# Pairing a strand and packing a helix on an NTF2-like protein

Some protein surfaces ask a binder to do two jobs at once. This one offers an exposed strand, whose backbone can be paired by another strand, beside a helix that mixes greasy side chains with histidine, glutamine and acids. A binder must satisfy both without burying polar groups that lack partners.

The target is a nuclear transport factor 2 (NTF2) family protein from Burkholderiaceae, a family known for its cone-shaped fold. Everything here is computed: the structures are models, and binding effects are estimates from a model's judgment of the interface, not laboratory measurements.

Target sequence: MEDHLLILHLLQDYLDALHKGDATSLSEVFDADAAVIGMVRGEAVHKPVATYLDGVANRKSPQALGEPYRMQILSVQVVGHIASANVHVPLLGNNYYNFLSLRKRDGRWWIVNKLYAHVDT

Starting binder, 71 residues: SSSEKVIKLKIVINPDGDVTSLSVEITPNSSSKKSGGKSREELKKEQKELEKEFKELLKEFKEYIKEKRKR

A model of the two together, with the target as the first chain:
Amino acid sequence: MEDHLLILHLLQDYLDALHKGDATSLSEVFDADAAVIGMVRGEAVHKPVATYLDGVANRKSPQALGEPYRMQILSVQVVGHIASANVHVPLLGNNYYNFLSLRKRDGRWWIVNKLYAHVDT
Amino acid sequence: SSSEKVIKLKIVINPDGDVTSLSVEITPNSSSKKSGGKSREELKKEQKELEKEFKELLKEFKEYIKEKRKR
């Protein structure tokens, strides 16, 4: 089984769920103990994934606001049962990039850390 | 030996599923063949062959993206 392709499918599901604001689908790609770490408009963020998912569920999604889907997949590197991926996530007025850490457990890949920031357009 | 190559996929998959850039980087496994392993030319050929293989597989991935978007 090709781990790069498995991760590409996971990344697409992740990005689609972000655009739709679908916290249930997002919860299915994150490890329950994952962390979400980054910077939003000068404020540091460090929260457990459960708190992050509540935020997604309680905001208007990009789709509900009529935003076009503009996300891109940029890289996947696999080393045995760990991986890293980079994605471009223009979302809700911010030009985000995500550095995702993943691990394989019981034949399935999981996001264990999301590190993110935005840059000016 | 059961050492695996480390393969990095550098790619741009756009919102519509189009792939506008694709390269494969292989980190040589140095544990068994340090200086007597693959030459730079052999690694470049292997990287090009993997890029070709991924390009074919990514056609199916583009169809996956398109089908998800129809709903």
């Amino acid at each position: 089984m090709e781990d790069h392709l498995l991760i590409l499918h996971l990344l697409q599901d992740y990005l689609d769920a972000l655009h739709k604001g679908d916290a249930t689908s997002l919860s299915e790609v994150f490890d329950a103990d994952a962390a979400v770490i980054g910077m939003v408009r000068g404020e540091a963020v460090h929260k457990p994934v459960a708190t992050y998912l509540d935020g997604v569920a309680n905001r208007k999604s990009p789709q509900a606001l009529g935003e076009p889907y503009r996300m891109q997949i940029l890289s996947v590197q696999v080393v045995g049962h760990i991986a890293s991926a980079n994605v471009h996530v223009p979302l809700l007025g911010n030009n985000y990039y995500n550095f995702l850490s993943l691990r394989k457990r019981d034949g399935r890949w999981w996001i264990v850390n999301k590190l993110y920031a935005h840059v000016d357009t | 030996s059961s050492s695996e190559k480390v393969i990095k996929l550098k790619i741009v998959i756009n919102p519509d599923g189009d792939v506008t850039s694709l390269s494969v980087e292989i980190t040589p496994n140095s544990s068994s063949k340090k200086s007597g392993g693959k030459s730079r030319e052999e690694l470049k050929k292997e990287q090009k062959e993997l890029e070709k293989e991924f390009k074919e597989l990514l056609k199916e991935f583009k169809e996956y993206i398109k089908e998800k978007r129809k709903r």

The binder's strand, around Val6 to Ile13, runs along target residues Gln72 to Val79. Its long helix lies over the target helix that carries His4, Leu5, Leu8, His9, Gln12, Asp13 and Asp16. Pro15, in a binder loop, rests against the target's Tyr69 and Arg70.

Each mutant below starts from the best design so far. Its replacements are carried forward only if the prediction improves; otherwise that design stays as it was.

## 1. I7M/I13T/F54Y

What happens when Ile7 and Ile13 on the binder's strand become Met and Thr, and Phe54 on its helix becomes Tyr? Predicted affinity is far lower. Ile7 had backbone hydrogen bonds to the target's His4 and Val78, and Met7 loses both. Thr13 keeps its backbone pairing with Ile73 and even adds a side-chain hydrogen bond there, while Tyr54 gains one to Glu2. The lost pairing at position 7 may outweigh these gains, but the three effects cannot be separated.

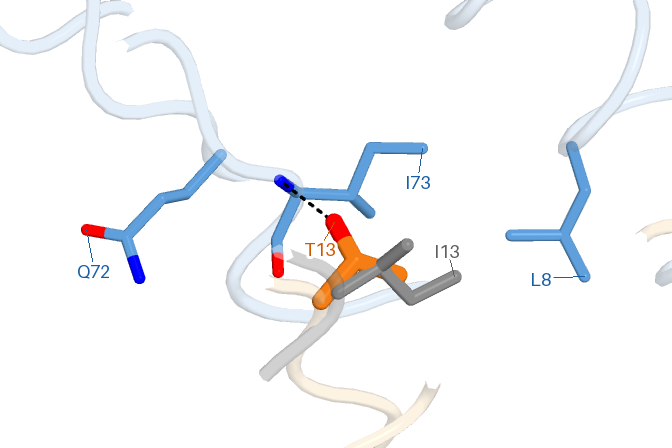
I13T, with the old side chain in gray, the new one in orange and the target's Leu8, Gln72 and Ile73 in blue. In every panel, a dashed line is a polar contact in that particular model; the text follows the consensus of the predictions, so the two can differ.

## 2. S35G

Does it matter if Ser35, in a binder loop, becomes Gly? The replacement is predicted to leave binding about the same. Neither residue has a steady contact with the target. Leu57, on the binder's helix, picks up a contact with Met1, without a visible benefit. A position this far from the interface probably has little direct say in binding.

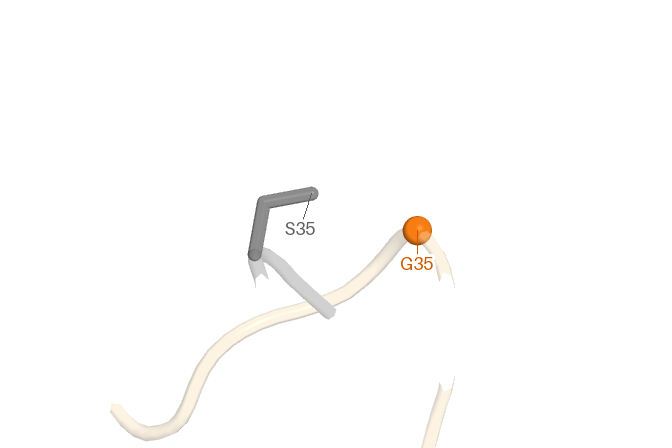
S35G, with the old binder laid onto the new pose and no target residue close enough to be drawn.

## 3. E4L/F54H/Y64L

Can the binder take Leu at Glu4, in the loop before its strand, along with His at Phe54 and Leu at Tyr64, both on the helix? This mutant is predicted to impair binding severely. Before, Glu4 only grazed Gly80, Phe54 lay against His4, and Tyr64 touched His9 and Gln12 while hydrogen-bonding to Asp13. The new model is too uncertain for its contacts to be read. Leu64 could not hydrogen-bond to Asp13 through its side chain, which may contribute, but no single replacement can be blamed.

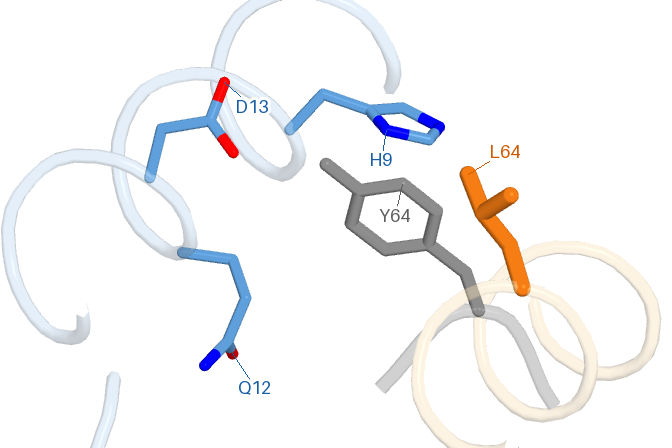
Y64L beside the target's His9, Gln12 and Asp13.

## 4. I11V/F54Y/L58F

What if the strand's Ile11 is trimmed to Val while, on the helix, Phe54 becomes Tyr and Leu58 becomes Phe? The combination is predicted to destabilize the complex. Val11 keeps its backbone hydrogen bond to Leu74 but loses side-chain contact with Ile73 and Leu74. Phe58 now reaches Leu8, and Tyr54 touches Met1 and hydrogen-bonds to His4. The additions evidently do not compensate, though the contacts do not show which replacement costs the most.

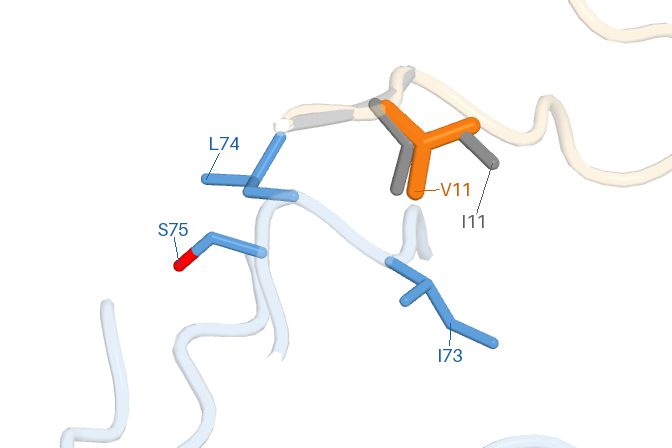
I11V beside the target's Ile73, Leu74 and Ser75.

## 5. F54Y

How does Tyr54 fare alone? Predicted affinity is lower, so Phe54 stays. The contacts alone would suggest otherwise: Phe54 touches only His4, whereas Tyr54 touches Glu2, His4 and Leu5 and hydrogen-bonds to the first two. One possible reason is that the added hydroxyl gives up water on binding, and its new hydrogen bonds do not repay that cost.

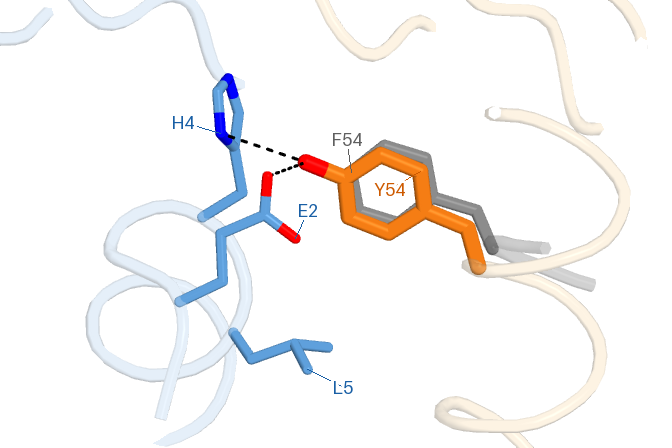
F54Y beside the target's Glu2, His4 and Leu5.

## 6. F61H

Could His serve in place of Phe61, at the center of the helix's contact surface? This replacement is predicted to improve binding, and it is carried forward. Phe61 touched Leu8, His9, Gln12 and Ile73. His61 gives up Ile73, keeps the other three and hydrogen-bonds to His9. Some neighbors lose contacts, including Tyr64 with Gln12, while Ile13 gains one with Leu8. A likely reason is that His keeps an aromatic ring but adds polarity, which suits this mixed patch.

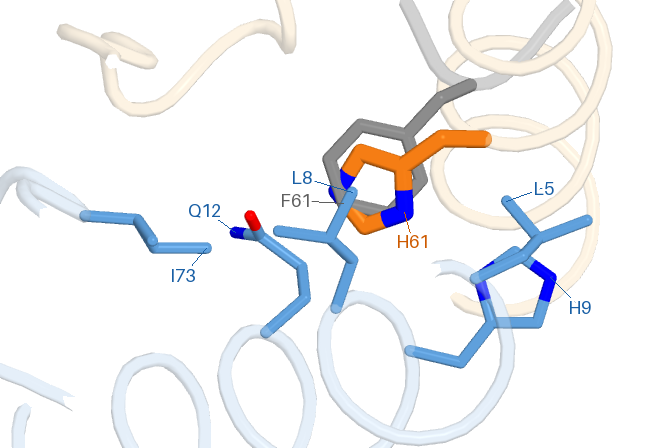
F61H beside the target's Leu5, Leu8, His9, Gln12 and Ile73.

## 7. K8L/V12N/P15D

What if the strand's Lys8 and Val12 become Leu and Asn, and the loop's Pro15 becomes Asp? This mutant is predicted to be far weaker. Leu8 still lies against Gln77, as Lys8 did. Asn12 mostly loses Val12's contact with Gln72, and Asp15 nearly lets go of Tyr69 and Arg70. Nearby, Ile13 loses its backbone pairing with Ile73. That disrupted pairing may explain much of the drop, whichever replacement causes it.

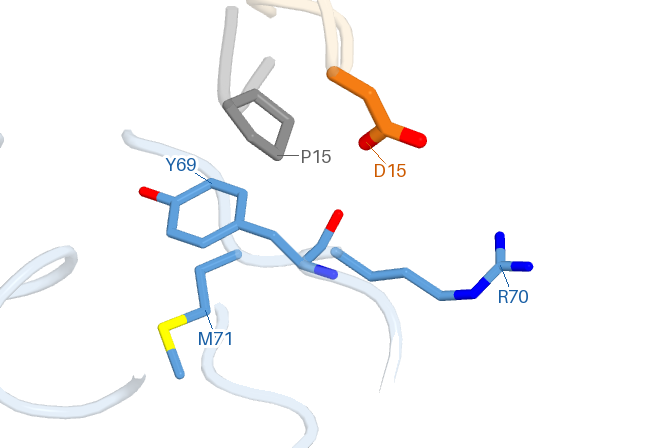
P15D beside the target's Tyr69, Arg70 and Met71.

## 8. L57V

Does Leu57, on the helix, need its full length? Shortening it to Val leaves predicted affinity about where it was. Leu57 touched Met1 and Leu5; Val57 keeps only Leu5. His61 also loses its hydrogen bond to His9 in this model, so that bond may not be essential. Both side chains at position 57 are hydrophobic, which probably makes the swap easy to absorb.

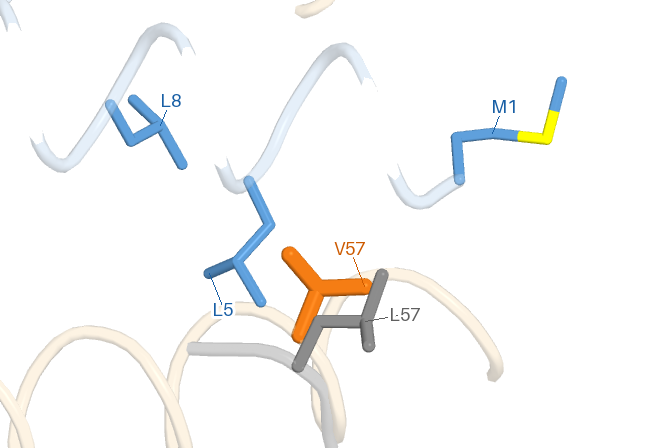
L57V beside the target's Met1, Leu5 and Leu8.

## 9. P15D/F54Y/R69S

What follows when Pro15 becomes Asp again, now with Tyr at Phe54 and Ser at Arg69, near the helix's end? The complex is predicted to be strongly destabilized. Asp15 keeps Tyr69 but loses Arg70. Tyr54 hydrogen-bonds to Glu2 and His4 but no longer touches Met1. Arg69 had a salt bridge with the target's Asp16, and Ser69 has no steady contact. Losing that positive charge is a plausible part of the cost, but the shares remain unknown.

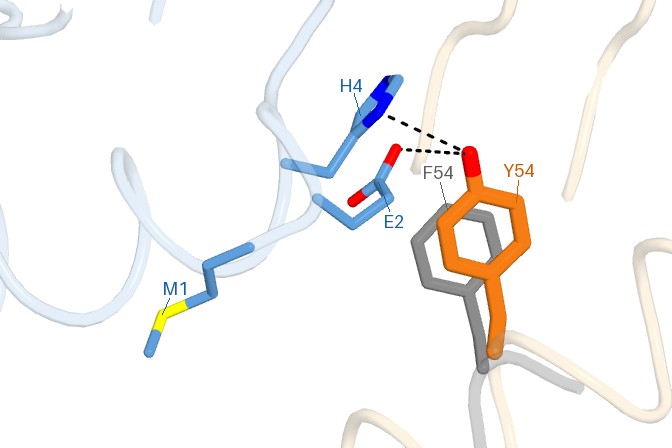
F54Y beside the target's Met1, Glu2 and His4.

## 10. K10F

What does an aromatic ring do at Lys10, on the strand? Replacing it with Phe makes little predicted difference. Lys10 only grazes Leu74, and so does Phe10. Leu9 loses its contact with Leu8, apparently at little cost. The larger ring finds nothing firm to rest on, which fits the flat result.

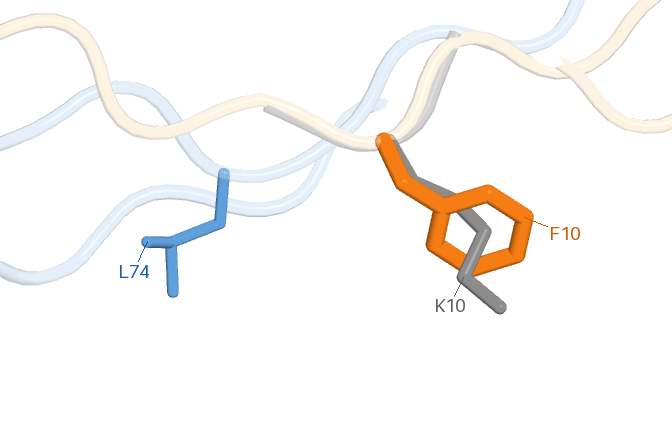
K10F beside the target's Leu74.

## 11. E60F

Would Phe do more than Glu60, which sits on the helix near Leu5? Binding is predicted to be essentially unchanged. Glu60 touches Leu5, while Phe60 has only marginal contact with Leu5 and His9, and Leu57 lets go of Leu5. Added hydrophobic surface probably helps only where it is well covered.

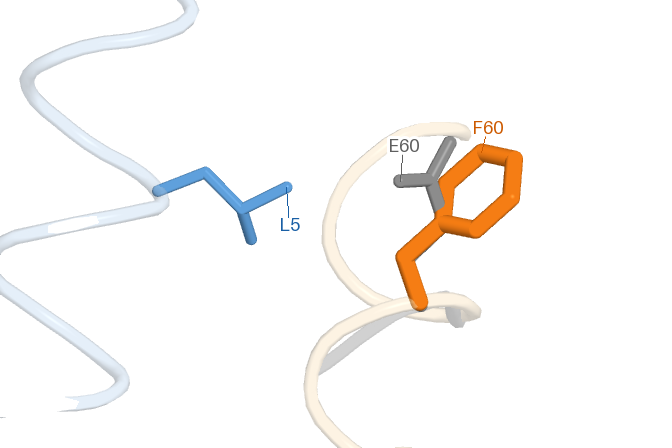
E60F beside the target's Leu5.

## 12. H61S

Is a small polar side chain enough at His61? With Ser there, predicted affinity is much lower. Ser61 still hydrogen-bonds to His9, but the broader contacts with Leu8, His9 and Gln12 disappear. On the strand, Ile11 loses Ile73 and Leu74, and Val12 loses Gln72. Ser is probably too small to fill the space the ring occupied, even with the hydrogen bond in place.

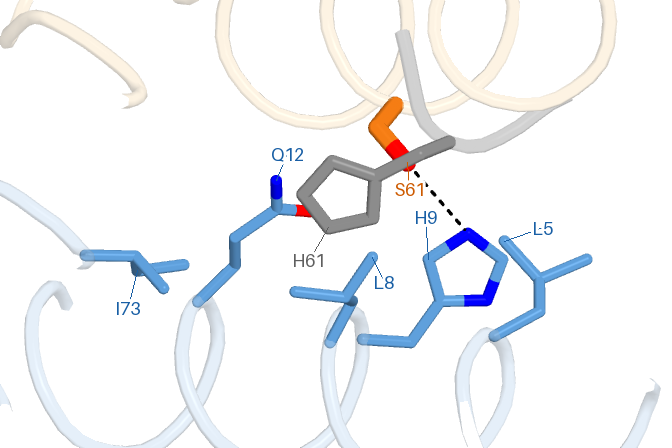
H61S beside the target's Leu5, Leu8, His9, Gln12 and Ile73.

## 13. K68R

Does it matter which positive residue sits at position 68, late in the helix? Arg in place of Lys68 gives about the same predicted affinity. Both form a salt bridge with Asp13. The model loses Val12's contact with Gln72 and His61's hydrogen bond to His9, with no clear penalty. The preserved charge is the simplest explanation.

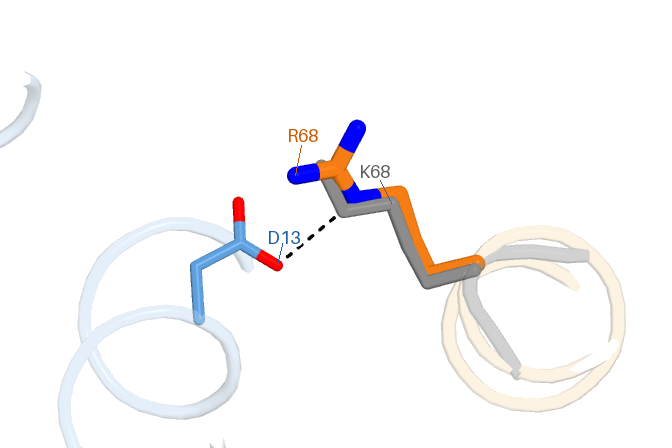
K68R beside the target's Asp13.

## 14. L9I/L57I/I65A

How does the interface respond to Ile at the strand's Leu9 and the helix's Leu57, plus Ala at the helix's Ile65? Binding is predicted to suffer badly. Ile9 keeps its backbone pairing with Val76 but shifts from Leu8 to His4. Ile57 keeps Met1 and Leu5, and Ala65 still touches Gln12. Elsewhere, Ile7 loses its backbone hydrogen bond to His4, and Ile13 loses Leu8. Ala's smaller size may leave the helix less well packed, but the contacts do not settle the cause.

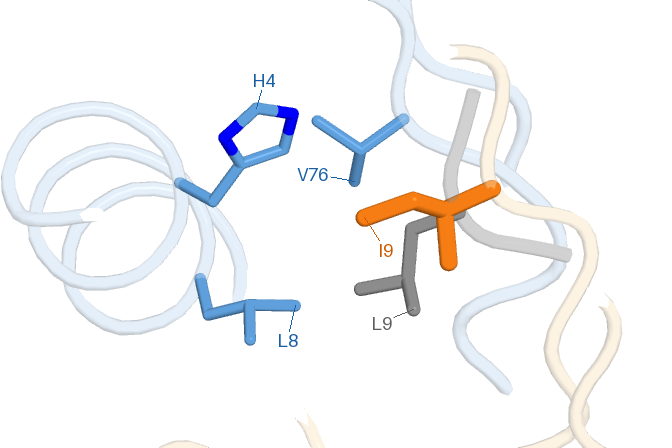
L9I beside the target's His4, Leu8 and Val76.

## 15. S3D/I11V/I65V

What if Ser3, near the binder's start, becomes Asp, while Ile11 on the strand and Ile65 on the helix both become Val? Together they are predicted to stabilize the complex, and all three are carried forward. Asp3 has no steady contact. Val11 keeps Ile11's contacts with Ile73 and Leu74 and its backbone pairing, and Val65 still touches Gln12. Lys68 now bridges Asp16 as well as Asp13. That extra charge pairing may help, but no replacement can claim the gain.

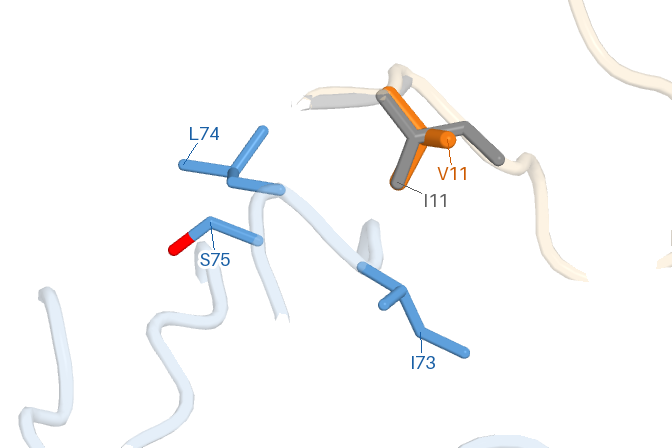
I11V beside the target's Ile73, Leu74 and Ser75.

## 16. V12I/N29L/S35G

Can Val12 on the strand grow to Ile while two loop residues, Asn29 and Ser35, become Leu and Gly? The mutant is predicted to bind about as well as before. Val12 touched Gln72, whereas Ile12 only skims Gln72, Ile73 and Leu74. The loop positions have no steady contact before or after. The extra bulk at position 12 seems to find no useful place.

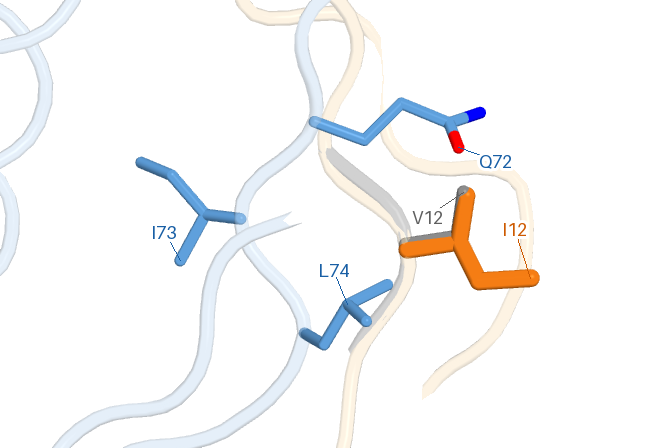
V12I beside the target's Gln72, Ile73 and Leu74.

## 17. L9I/H61F/K66R

What if Phe returns at His61, with Ile at Leu9 on the strand and Arg at Lys66 on the helix? Predicted affinity is lower. Phe61 touches Leu5, Leu8, His9, Gln12 and Ile73, more than His61 did, but has no hydrogen bond to His9. Ile9 moves from Leu8 to Met1 and His4, and residue 66 has no steady contact either way. Greater hydrophobic contact may not make up for lost polarity at position 61, though Ile9 could share the blame.

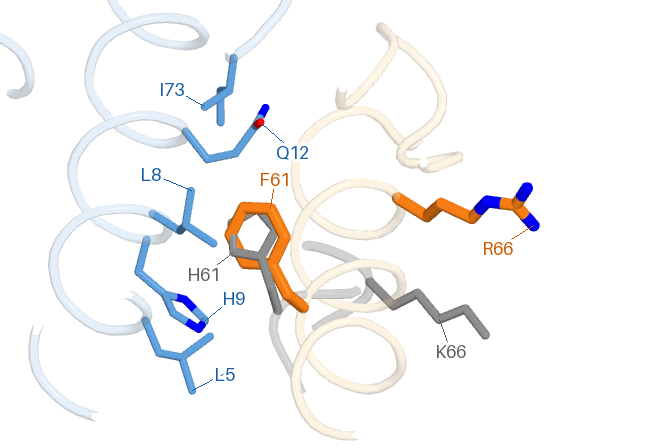
H61F and K66R, with the target's Leu5, Leu8, His9, Gln12 and Ile73.

## 18. I13P

Can Pro stand in for Ile13, near the end of the strand? The replacement is predicted to weaken binding drastically. Ile13 touches Leu8 and Ile73 and pairs with Ile73 through its backbone. The mutant's model is too uncertain to say what remains of this. Proline generally fits poorly into a paired strand, which is a likely reason.

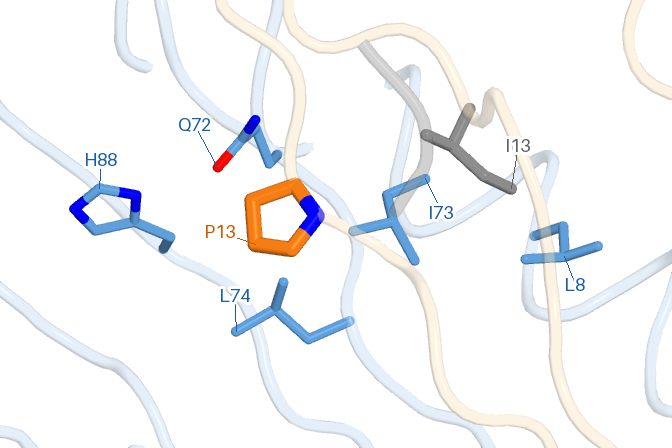
I13P laid onto the earlier design's pose, with the target's Leu8, Gln72, Ile73, Leu74 and His88.

## 19. L57V

Does Val57 behave differently now that the surrounding design has changed? Again the prediction barely moves. Val57 keeps Leu57's contacts with Met1 and Leu5, while Ile13 loses its contact with Leu8. As before, one modest hydrophobic side chain seems able to replace another here.

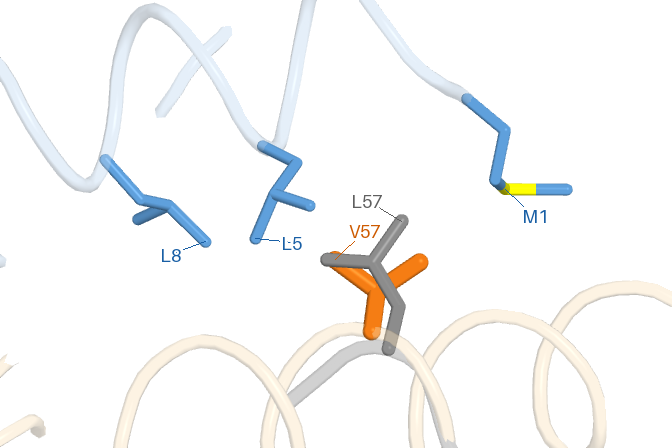
L57V beside the target's Met1, Leu5 and Leu8.

## The final design

The overall best is the mutant from the fifteenth trial, which carries S3D/I11V/F61H/I65V relative to the start. Its predicted affinity is far higher than the starting design's, and its modelled interface is confident. Whether it binds in reality is unknown.

Final binder: SSDEKVIKLKVVINPDGDVTSLSVEITPNSSSKKSGGKSREELKKEQKELEKEFKELLKEHKEYVKEKRKR

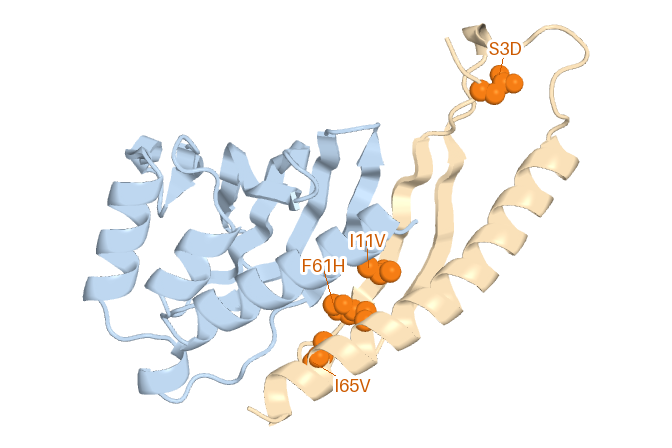
The whole final complex, with the target in pale blue, the binder in pale orange and the side chains that differ from the start as orange spheres.

## What this target wants from a binder

The predictions favor a binder strand that stays paired with the target's Gln72 to Val79. Position 13 should hold a residue at home in a strand, such as Ile, and Pro should be avoided. Val works at position 11 in the best design, though its own effect was never isolated. Ile7 and Leu9 are best left alone, with some doubt, because they changed only in combinations that lost.

On the helix, position 61 matters most clearly. It favors His, an aromatic ring with polarity. Phe is predicted to be weaker and Ser much weaker, so neither bulk nor a hydrogen bond seems sufficient alone. Position 54 favors plain Phe over Tyr, even though Tyr makes more contacts. Position 57 needs only a modest hydrophobic residue, Leu or Val.

Near the helix's end, the target's Asp13 and Asp16 call for positive charge. Lys or Arg serves at position 68, and Arg69 is worth keeping, although its loss was tested only alongside other changes. Pro15 also looks worth keeping against Tyr69 and Arg70, since both mutants with Asp there fared far worse, again in company.

Finally, more contacts do not guarantee a better prediction. Large hydrophobic residues at positions 10 and 60 bring nothing, and loop positions far from the target, such as 35, offer little to gain.